How does a binder grip a sheet of β-strands on which oily side chains lie among charged and polar ones? It has to cover the nonpolar surface while giving nearby polar groups a partner or leaving them in water. That is the problem posed by our target, a DUF4783 domain-containing protein.

Target sequence: MLEGTKNALKAGSSKDISKYFNDMVEIGLNKEDKKTYSKTQAEFVLRDFFKQYPPTDFQYVHQGSSKEGMKYTIGKYMYNGGTFRVITVVKQFRGSYLIDSIVFEE

The binder is a nanobody of 118 residues, which starts as: QVQLQESGGGLVQPGGSLRLSCAASGFTSSNSFDSWVRQAPGEGREWVSSIFDGGRSTYYADSVKGRFTIARDNVKNTLYLLMDSLKSDDTAVYYCARHSLTDDEESWGQGTQVTVSS

Here is the predicted structure of the unmutated complex.
Amino acid sequence: MLEGTKNALKAGSSKDISKYFNDMVEIGLNKEDKKTYSKTQAEFVLRDFFKQYPPTDFQYVHQGSSKEGMKYTIGKYMYNGGTFRVITVVKQFRGSYLIDSIVFEE
Amino acid sequence: QVQLQESGGGLVQPGGSLRLSCAASGFTSSNSFDSWVRQAPGEGREWVSSIFDGGRSTYYADSVKGRFTIARDNVKNTLYLLMDSLKSDDTAVYYCARHSLTDDEESWGQGTQVTVSS
């Protein structure tokens, strides 16, 4: 899951990252307040974001986890016009990882 | 260089409340990801809660959601963790941590002990 998400962000692939979305996912884009989307809506939202800011690289810089299998990650998303920090919250449930929240912030 | 100092820990009965504080000195950055992390005896560190410097985005581990509240006072440069409905499982040393999103440097406090026991 973390490697798959990294590869999807590196490639700018909303289709690949949406495999890891929960049924409802919060997305925050570029100084906008977080909004809740269905998995299908979230895929379209990120597709448009990746078109506007095509990534050149993505690397994780920090992570933390709880005993219940929740995890946050912080990554650096690079594109030709600058960088975003990407903060992701995931749950691990019965061997599956699901993204609950993803936020892109300059 | 940022220096972090926690306070507010102590002994409390189950169902009780505490407020932890984490004073930041040396530098105040608007671009940071601030966290509370706890460590029970004989266990690894466990993420509890996080907040962005701007204060609009907060995150909680499921075990504390609805009971704990993270907050930040940008004027005082102080991070808080308001803990309600405390349980014995919350017994741990609580650390604050700051992750600078500008230079990726990480700072940790020394920790404050929280003990929940009847």

Numbering runs sequentially along each chain and follows no antibody scheme. All structures and binding changes here are computational predictions, not experimental observations. Each mutation is made in the binder, and each mutant is compared with the parent sequence, meaning the best design up to that point.

## Mutant 1: R56L

Q: R56, in CDR2, forms a salt bridge with target D33. Does the R56L mutant lose affinity for the target?

A: Yes, predicted affinity is lost. The mutant cannot be placed reliably on the target, so its contacts are unknown, but leucine has no charge with which to replace the salt bridge.

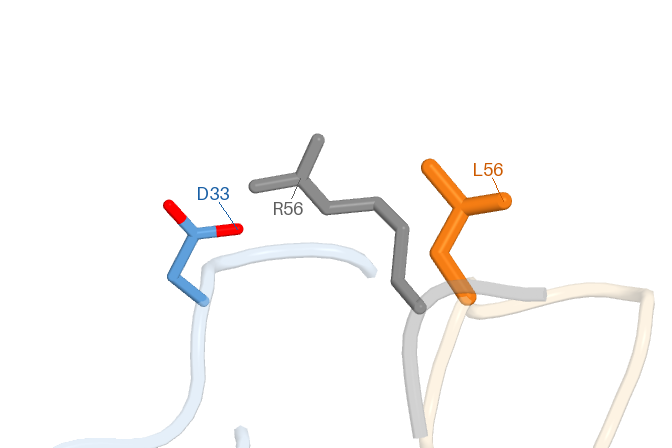
R56L beside target D33, with the old side chain in gray, the new one in orange and the target in blue. These views use one predicted model apiece and draw its polar contacts as dashes; some don't hold up in repeat predictions, and the text doesn't count them.

## Mutant 2: F33Y

Q: F33, in CDR1, rests on target Y72, I74 and I87. Does F33Y hurt or help binding?

A: It hurts predicted binding badly, and no trustworthy arrangement of the complex emerges. The added hydroxyl may be hard to accommodate against this largely nonpolar patch.

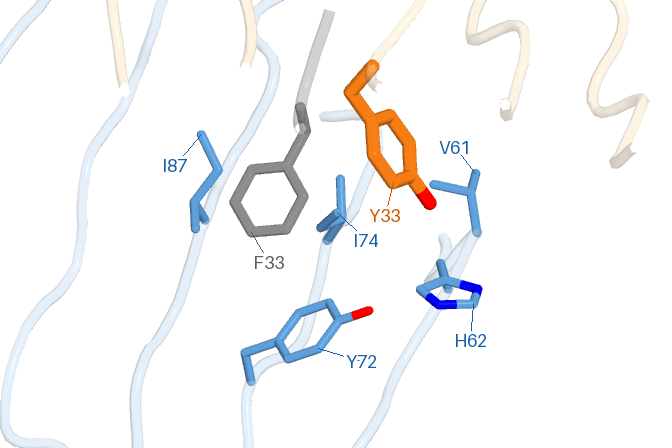
F33Y with target V61, H62, Y72, I74 and I87.

## Mutant 3: F33V

Q: F33V replaces the same ring, over target Y72, I74 and I87, with a small branched side chain. Which bin does it go in: stronger binder, weaker binder or no change?

A: Weaker binder, by prediction. Its position on the target is uncertain, though valine is plausibly too short to cover the patch.

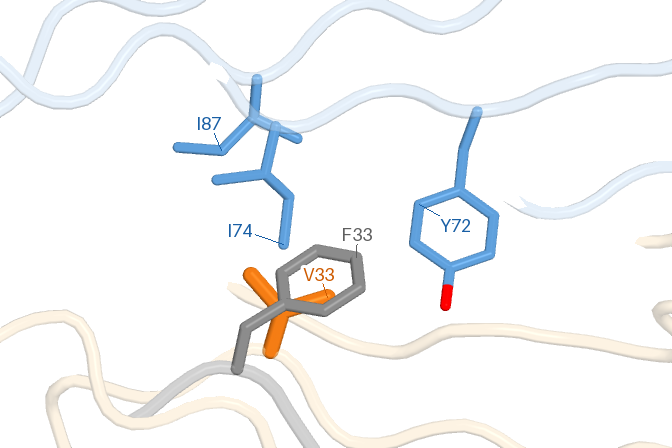
F33V with target Y72, I74 and I87.

## Mutant 4: H99Y

Q: H99, in CDR3, lies against target H62 and hydrogen-bonds to it. What's the binding verdict on H99Y?

A: Favorable: much stronger predicted binding. Tyrosine gives up that hydrogen bond but touches target V61 and I74 as well as H62, so broader packing probably explains the gain. Elsewhere, binder W47 gains a backbone hydrogen bond to target S66, and binder S63 loses some contact with target E68. H99Y joins the parent sequence.

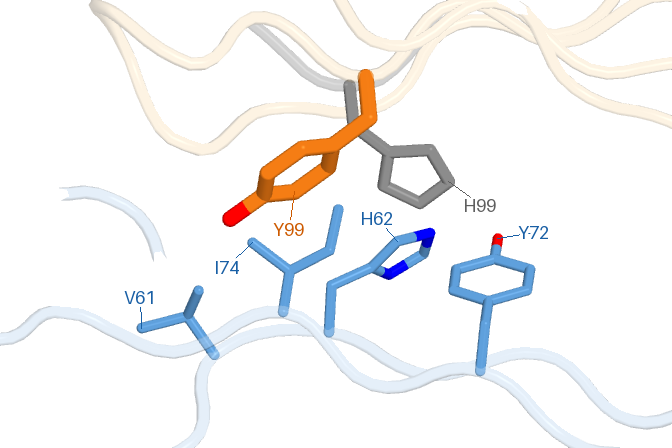
H99Y with target V61, H62, Y72 and I74.

## Mutant 5: E106K

Q: Binder E106, in CDR3, hydrogen-bonds to target H62. Is E106K an improvement over the parent sequence?

A: No, it's a large predicted step backward. Lysine touches target H62 without the hydrogen bond, and binder W47 loses its backbone bond to target S66. The histidine may prefer an acidic partner.

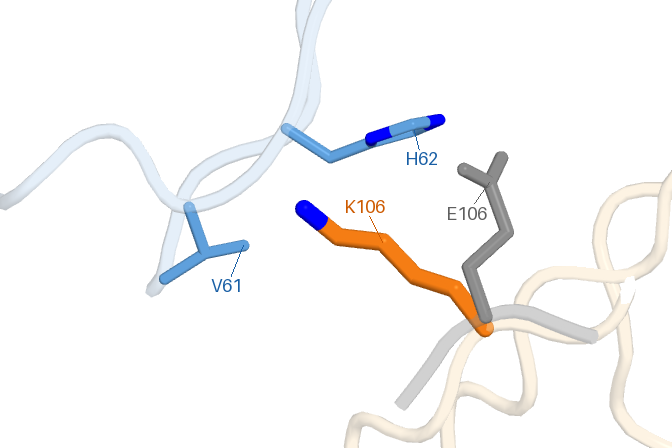
E106K with target V61 and H62.

## Mutant 6: F33M

Q: F33M puts a flexible chain in place of the ring that covers target Y72, I74 and I87. Does this mutant lose affinity?

A: Yes, computed affinity falls sharply. Methionine reaches the same residues, but backbone hydrogen bonds from binder W47 to target S66 and from binder L101 to target R85 disappear. A flat, rigid ring may seat the whole binder better.

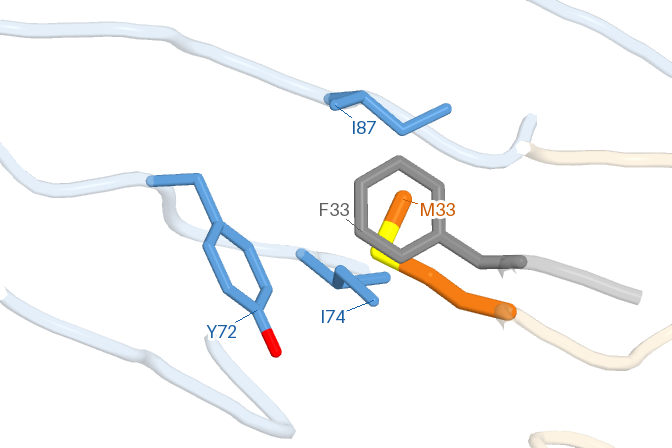
F33M with target Y72, I74 and I87.

## Mutant 7: G55S

Q: G55, in CDR2, makes no lasting contact with the target. Would you say G55S hurts or helps binding?

A: It helps, in the prediction. Serine hydrogen-bonds to target E105, probably a good match of hydroxyl donor and carboxylate acceptor. Among other shifts, binder E46 gains a salt bridge with target K67, binder Y59 meets target V103, and binder D53 no longer sits near the like charge of target E105. The parent sequence now carries H99Y and G55S.

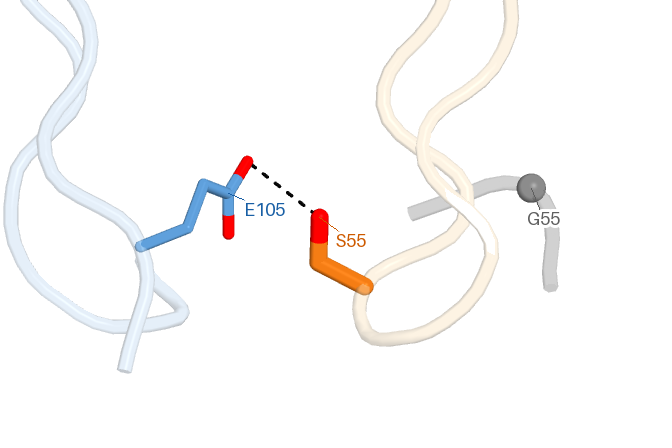
G55S with target E105, the old binder laid onto the new pose.

## Mutant 8: S50A

Q: S50, in CDR2, only grazes target Y72. Where would you sort S50A: stronger binder, weaker binder or no change?

A: A much weaker binder, as modelled. Alanine has no persistent target contact, and the hydrogen bond from binder S57 to target E105 goes, as does some packing by binder Y59 and D62. The hydroxyl may support the loop's shape, since its direct contact hardly explains the loss.

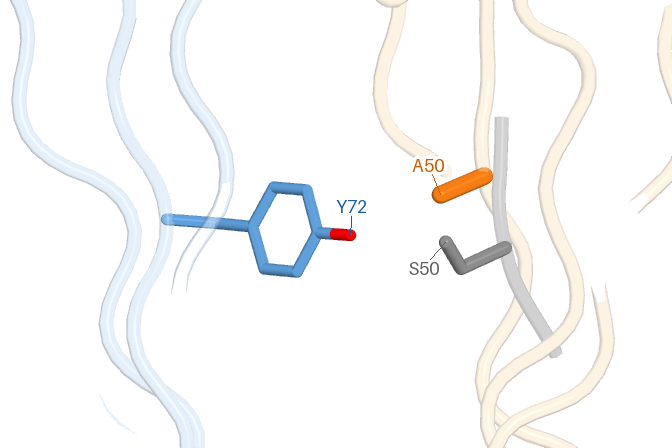
S50A with target Y72.

## Mutant 9: E106H

Q: Return to binder E106 and its hydrogen bond with target H62. What's the verdict on E106H?

A: Unfavorable: far weaker predicted binding. Histidine both touches and hydrogen-bonds to target H62, although binder W47 again loses its bond to target S66. Taken with lysine, this suggests that the carboxylate matters and a hydrogen bond alone is not enough.

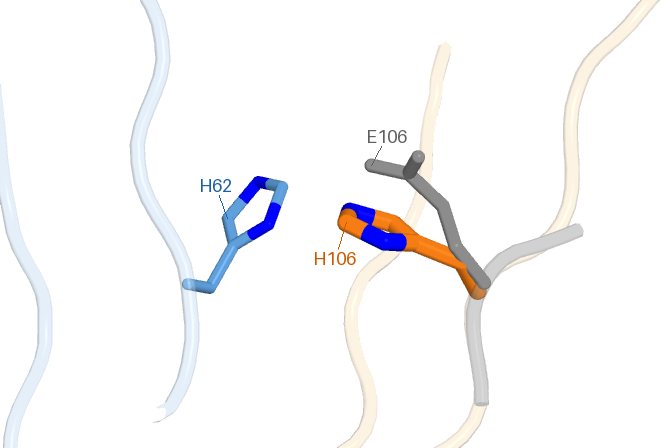
E106H with target H62.

## Mutant 10: S55N

Q: Binder S55 hydrogen-bonds to target E105. Does S55N improve on the parent sequence?

A: No, it's a predicted step backward. Asparagine only brushes target V103 and E105, and binder S57 also loses its bond to that glutamate. An amide can donate hydrogen bonds, but its geometry seems less suitable here.

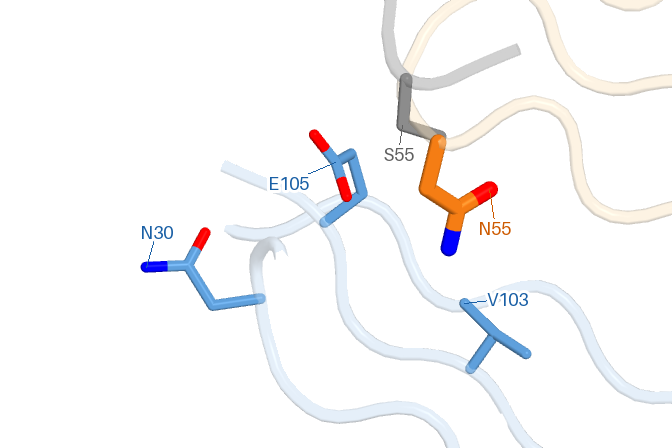
S55N with target N30, V103 and E105.

## Mutant 11: F52Y

Q: F52, in CDR2, leans on target E105. Does the F52Y mutant lose affinity?

A: No, predicted affinity is roughly preserved. Tyrosine keeps that contact and adds target I87, while binder E46 loses its salt bridge with target K67. These changes may offset each other, and the parent sequence keeps phenylalanine.

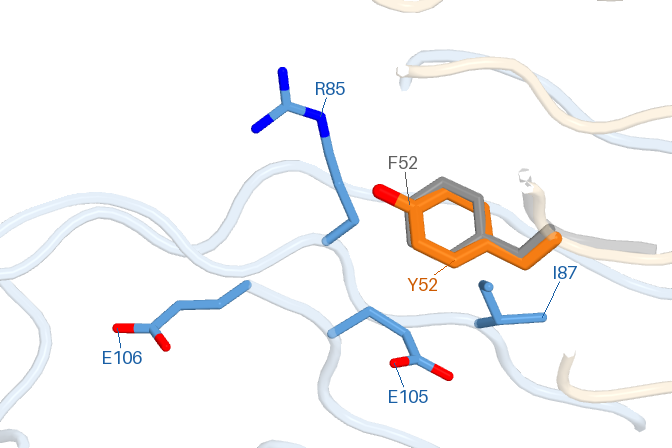
F52Y with target R85, I87, E105 and E106.

## Mutant 12: T58D

Q: T58, in CDR2, hydrogen-bonds through its backbone to target K34. Does T58D hurt or help?

A: It hurts modelled binding greatly. The backbone bond survives, and aspartate forms no salt bridge with the lysine. The contacts leave this loss unexplained.

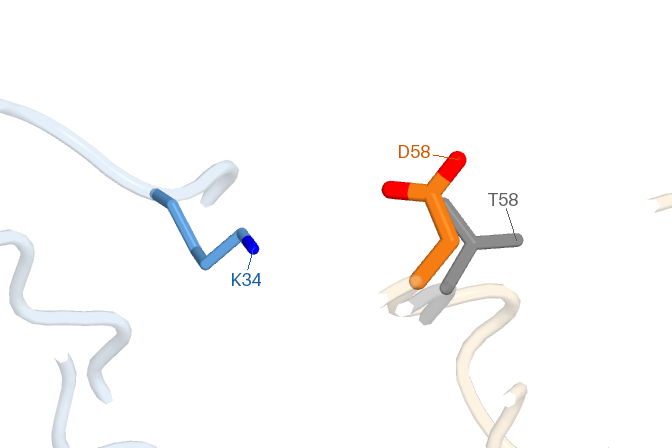
T58D with target K34.

## Mutant 13: Y59A

Q: Y59, in CDR2, covers target I87 and V103. Is Y59A a stronger binder, a weaker binder or unchanged?

A: A far weaker binder, by prediction. Alanine merely skims target V89, probably leaving nonpolar surface poorly covered. Binder E46 also loses its salt bridge, and binder W47 its bond to target S66.

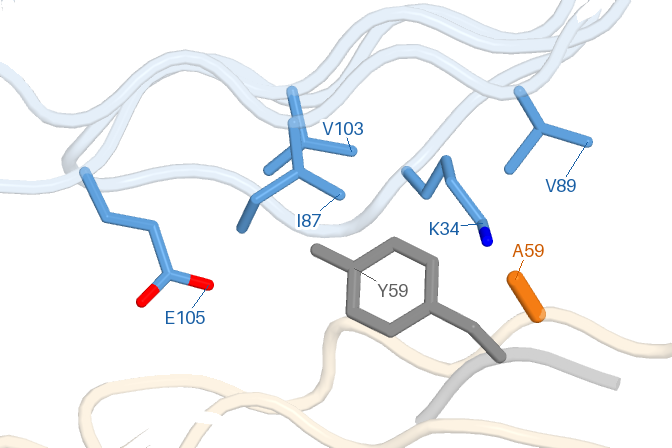
Y59A with target K34, I87, V89, V103 and E105.

## Mutant 14: S55A

Q: S55A removes the hydroxyl from the serine that bonds to target E105. What's the binding verdict?

A: Unfavorable: much weaker computed binding. Alanine finds no stable partner, and binder E46 and W47 lose polar links to target K67 and S66, respectively. Because alanine is close to serine in size, the hydroxyl is probably what counts.

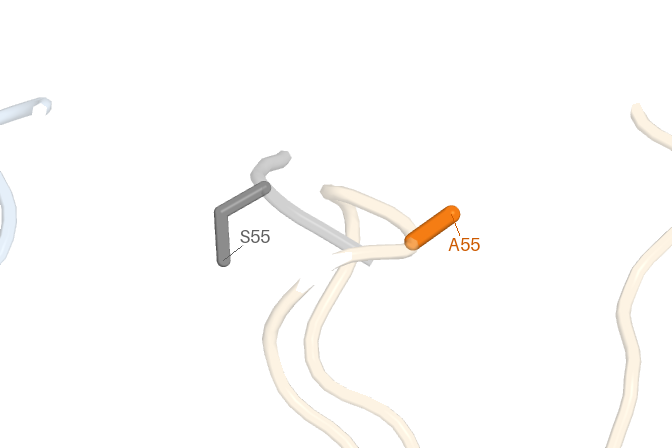
S55A, the old binder laid onto the new pose, with no target residue near enough to draw.

## Mutant 15: S55R

Q: S55R offers target E105 a positive charge in place of serine's hydrogen bond. Is it an improvement over the parent sequence?

A: No, predicted binding steps backward. Arginine lies against target K31 and bonds to its backbone. It seems too long to pair with the glutamate, and its new contacts may compensate only in part.

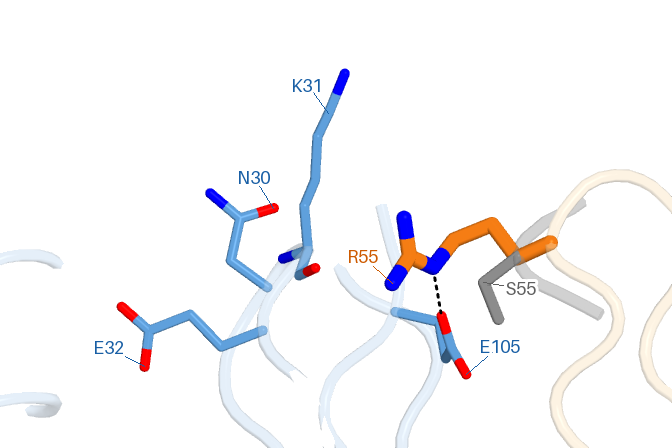
S55R with target N30, K31, E32 and E105.

## Mutant 16: Y99L

Q: In the current parent sequence, Y99 touches target V61 and H62 and hydrogen-bonds to the V61 backbone. Does Y99L lose affinity?

A: Yes, a great deal of predicted affinity is lost. Leucine retains only the contact with target H62. It likely lacks the reach, as well as the hydroxyl, to engage target V61.

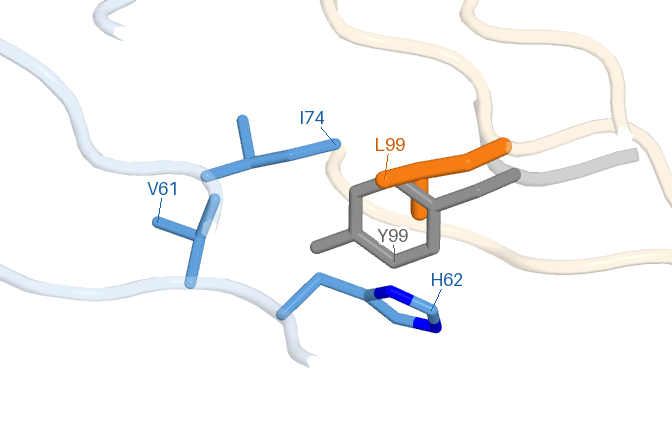
Y99L with target V61, H62 and I74.

## Mutant 17: T58W

Q: T58W puts a bulky ring on the residue whose backbone bonds to target K34. Does it hurt or help?

A: It hurts severely in the prediction. Tryptophan makes only glancing contact with that lysine, and binder S55 and S57 lose their bonds to target E105. Since aspartate also fares badly, threonine's compact, branched shape may support the local backbone.

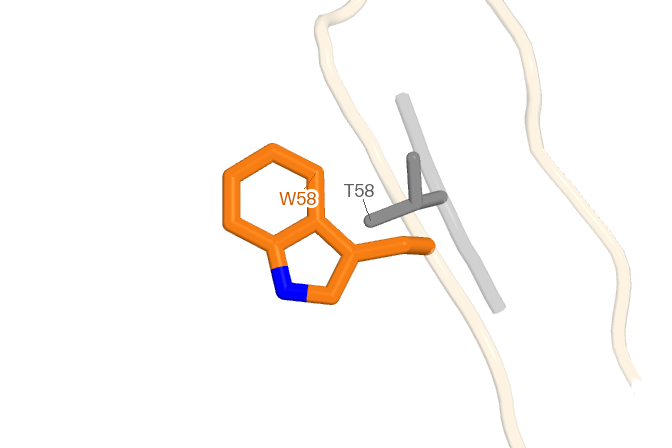
T58W, with no target residue near enough to draw.

## Mutant 18: S55Q

Q: S55Q swaps the serine bonded to target E105 for a longer polar side chain. Which bin: stronger, weaker or no change?

A: A much weaker binder, as computed. Glutamine settles on no target residue, binder E46 loses its salt bridge, and binder Y59 leaves target V103. Polarity apparently helps only at a suitable reach.

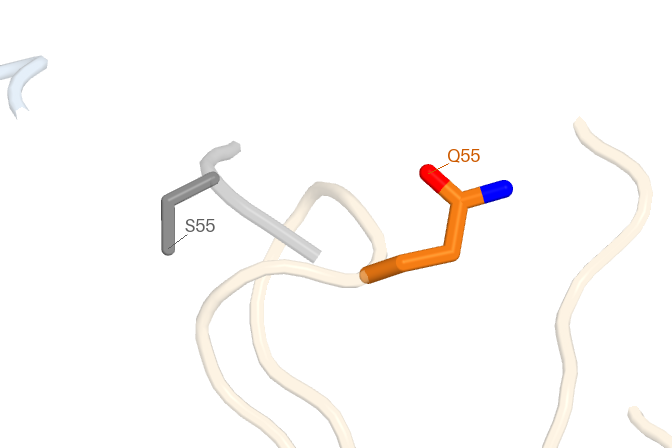
S55Q, the old binder laid onto the new pose, with no target residue near enough to draw.

## Mutant 19: F33I

Q: F33I offers target Y72, I74 and I87 a branched hydrocarbon in place of the ring they touch. Is it an improvement over the parent sequence?

A: No, it's predicted to be a long step backward. There is no dependable model of its contacts. Alongside valine and methionine, it suggests that hydrophobicity cannot substitute for phenylalanine's shape.

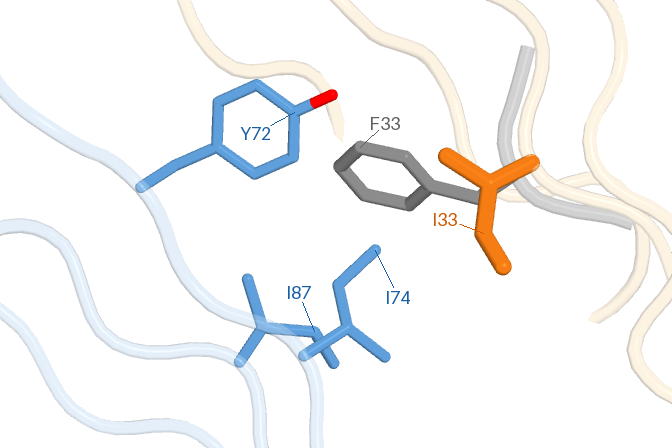
F33I with target Y72, I74 and I87.

## What this target wants

The best design carries G55S and H99Y. It is predicted to bind far better than the starting nanobody, and its interface is modelled with confidence.

Final sequence: QVQLQESGGGLVQPGGSLRLSCAASGFTSSNSFDSWVRQAPGEGREWVSSIFDGSRSTYYADSVKGRFTIARDNVKNTLYLLMDSLKSDDTAVYYCARYSLTDDEESWGQGTQVTVSS

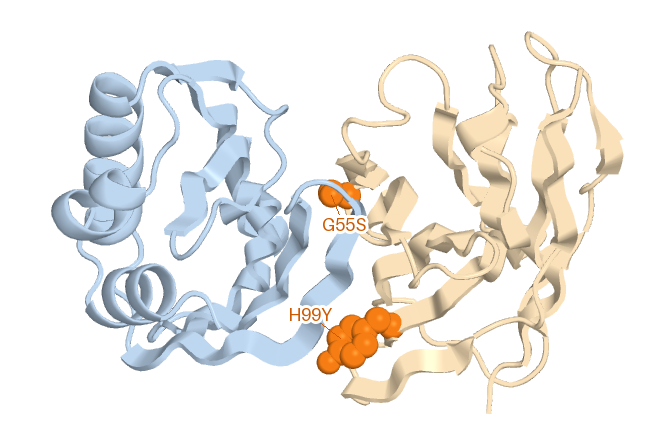
The final complex, with the target in pale blue, the binder in pale orange and the side chains introduced by G55S and H99Y as orange spheres.

The predictions favor aromatic rings over the strands' nonpolar surface. Binder position 33 wants phenylalanine against target Y72, I74 and I87, and position 59 does far better with tyrosine than alanine over target I87 and V103. Position 99 wants tyrosine, which lies against target V61 and H62 and bonds to the V61 backbone. Position 52 accepts either phenylalanine or tyrosine.

Around these rings, the predictions favor closely matched polar groups: serine at binder position 55 for target E105, and glutamate at binder position 106 for target H62. They also favor keeping binder S50, R56 and T58, though the reasons are less certain.

Other modelled contacts are untested by mutation. In the binder's framework, W47 pairs backbone to backbone with target S65, E43 and E46 form salt bridges with target K67, and D62 does so with target K91. In CDR3, L101 rests on target I74 and R85, and D104 pairs with target K76.

The predictions argue against trading the rings at 33, 59 or 99 for aliphatic chains, adding a hydroxyl at 33, removing serine's hydroxyl or lengthening the side chain at 55, and giving up the acid at 106. On this surface a replacement can touch the same target residues and still be expected to bind far more weakly, so match shape and reach as well as chemical class.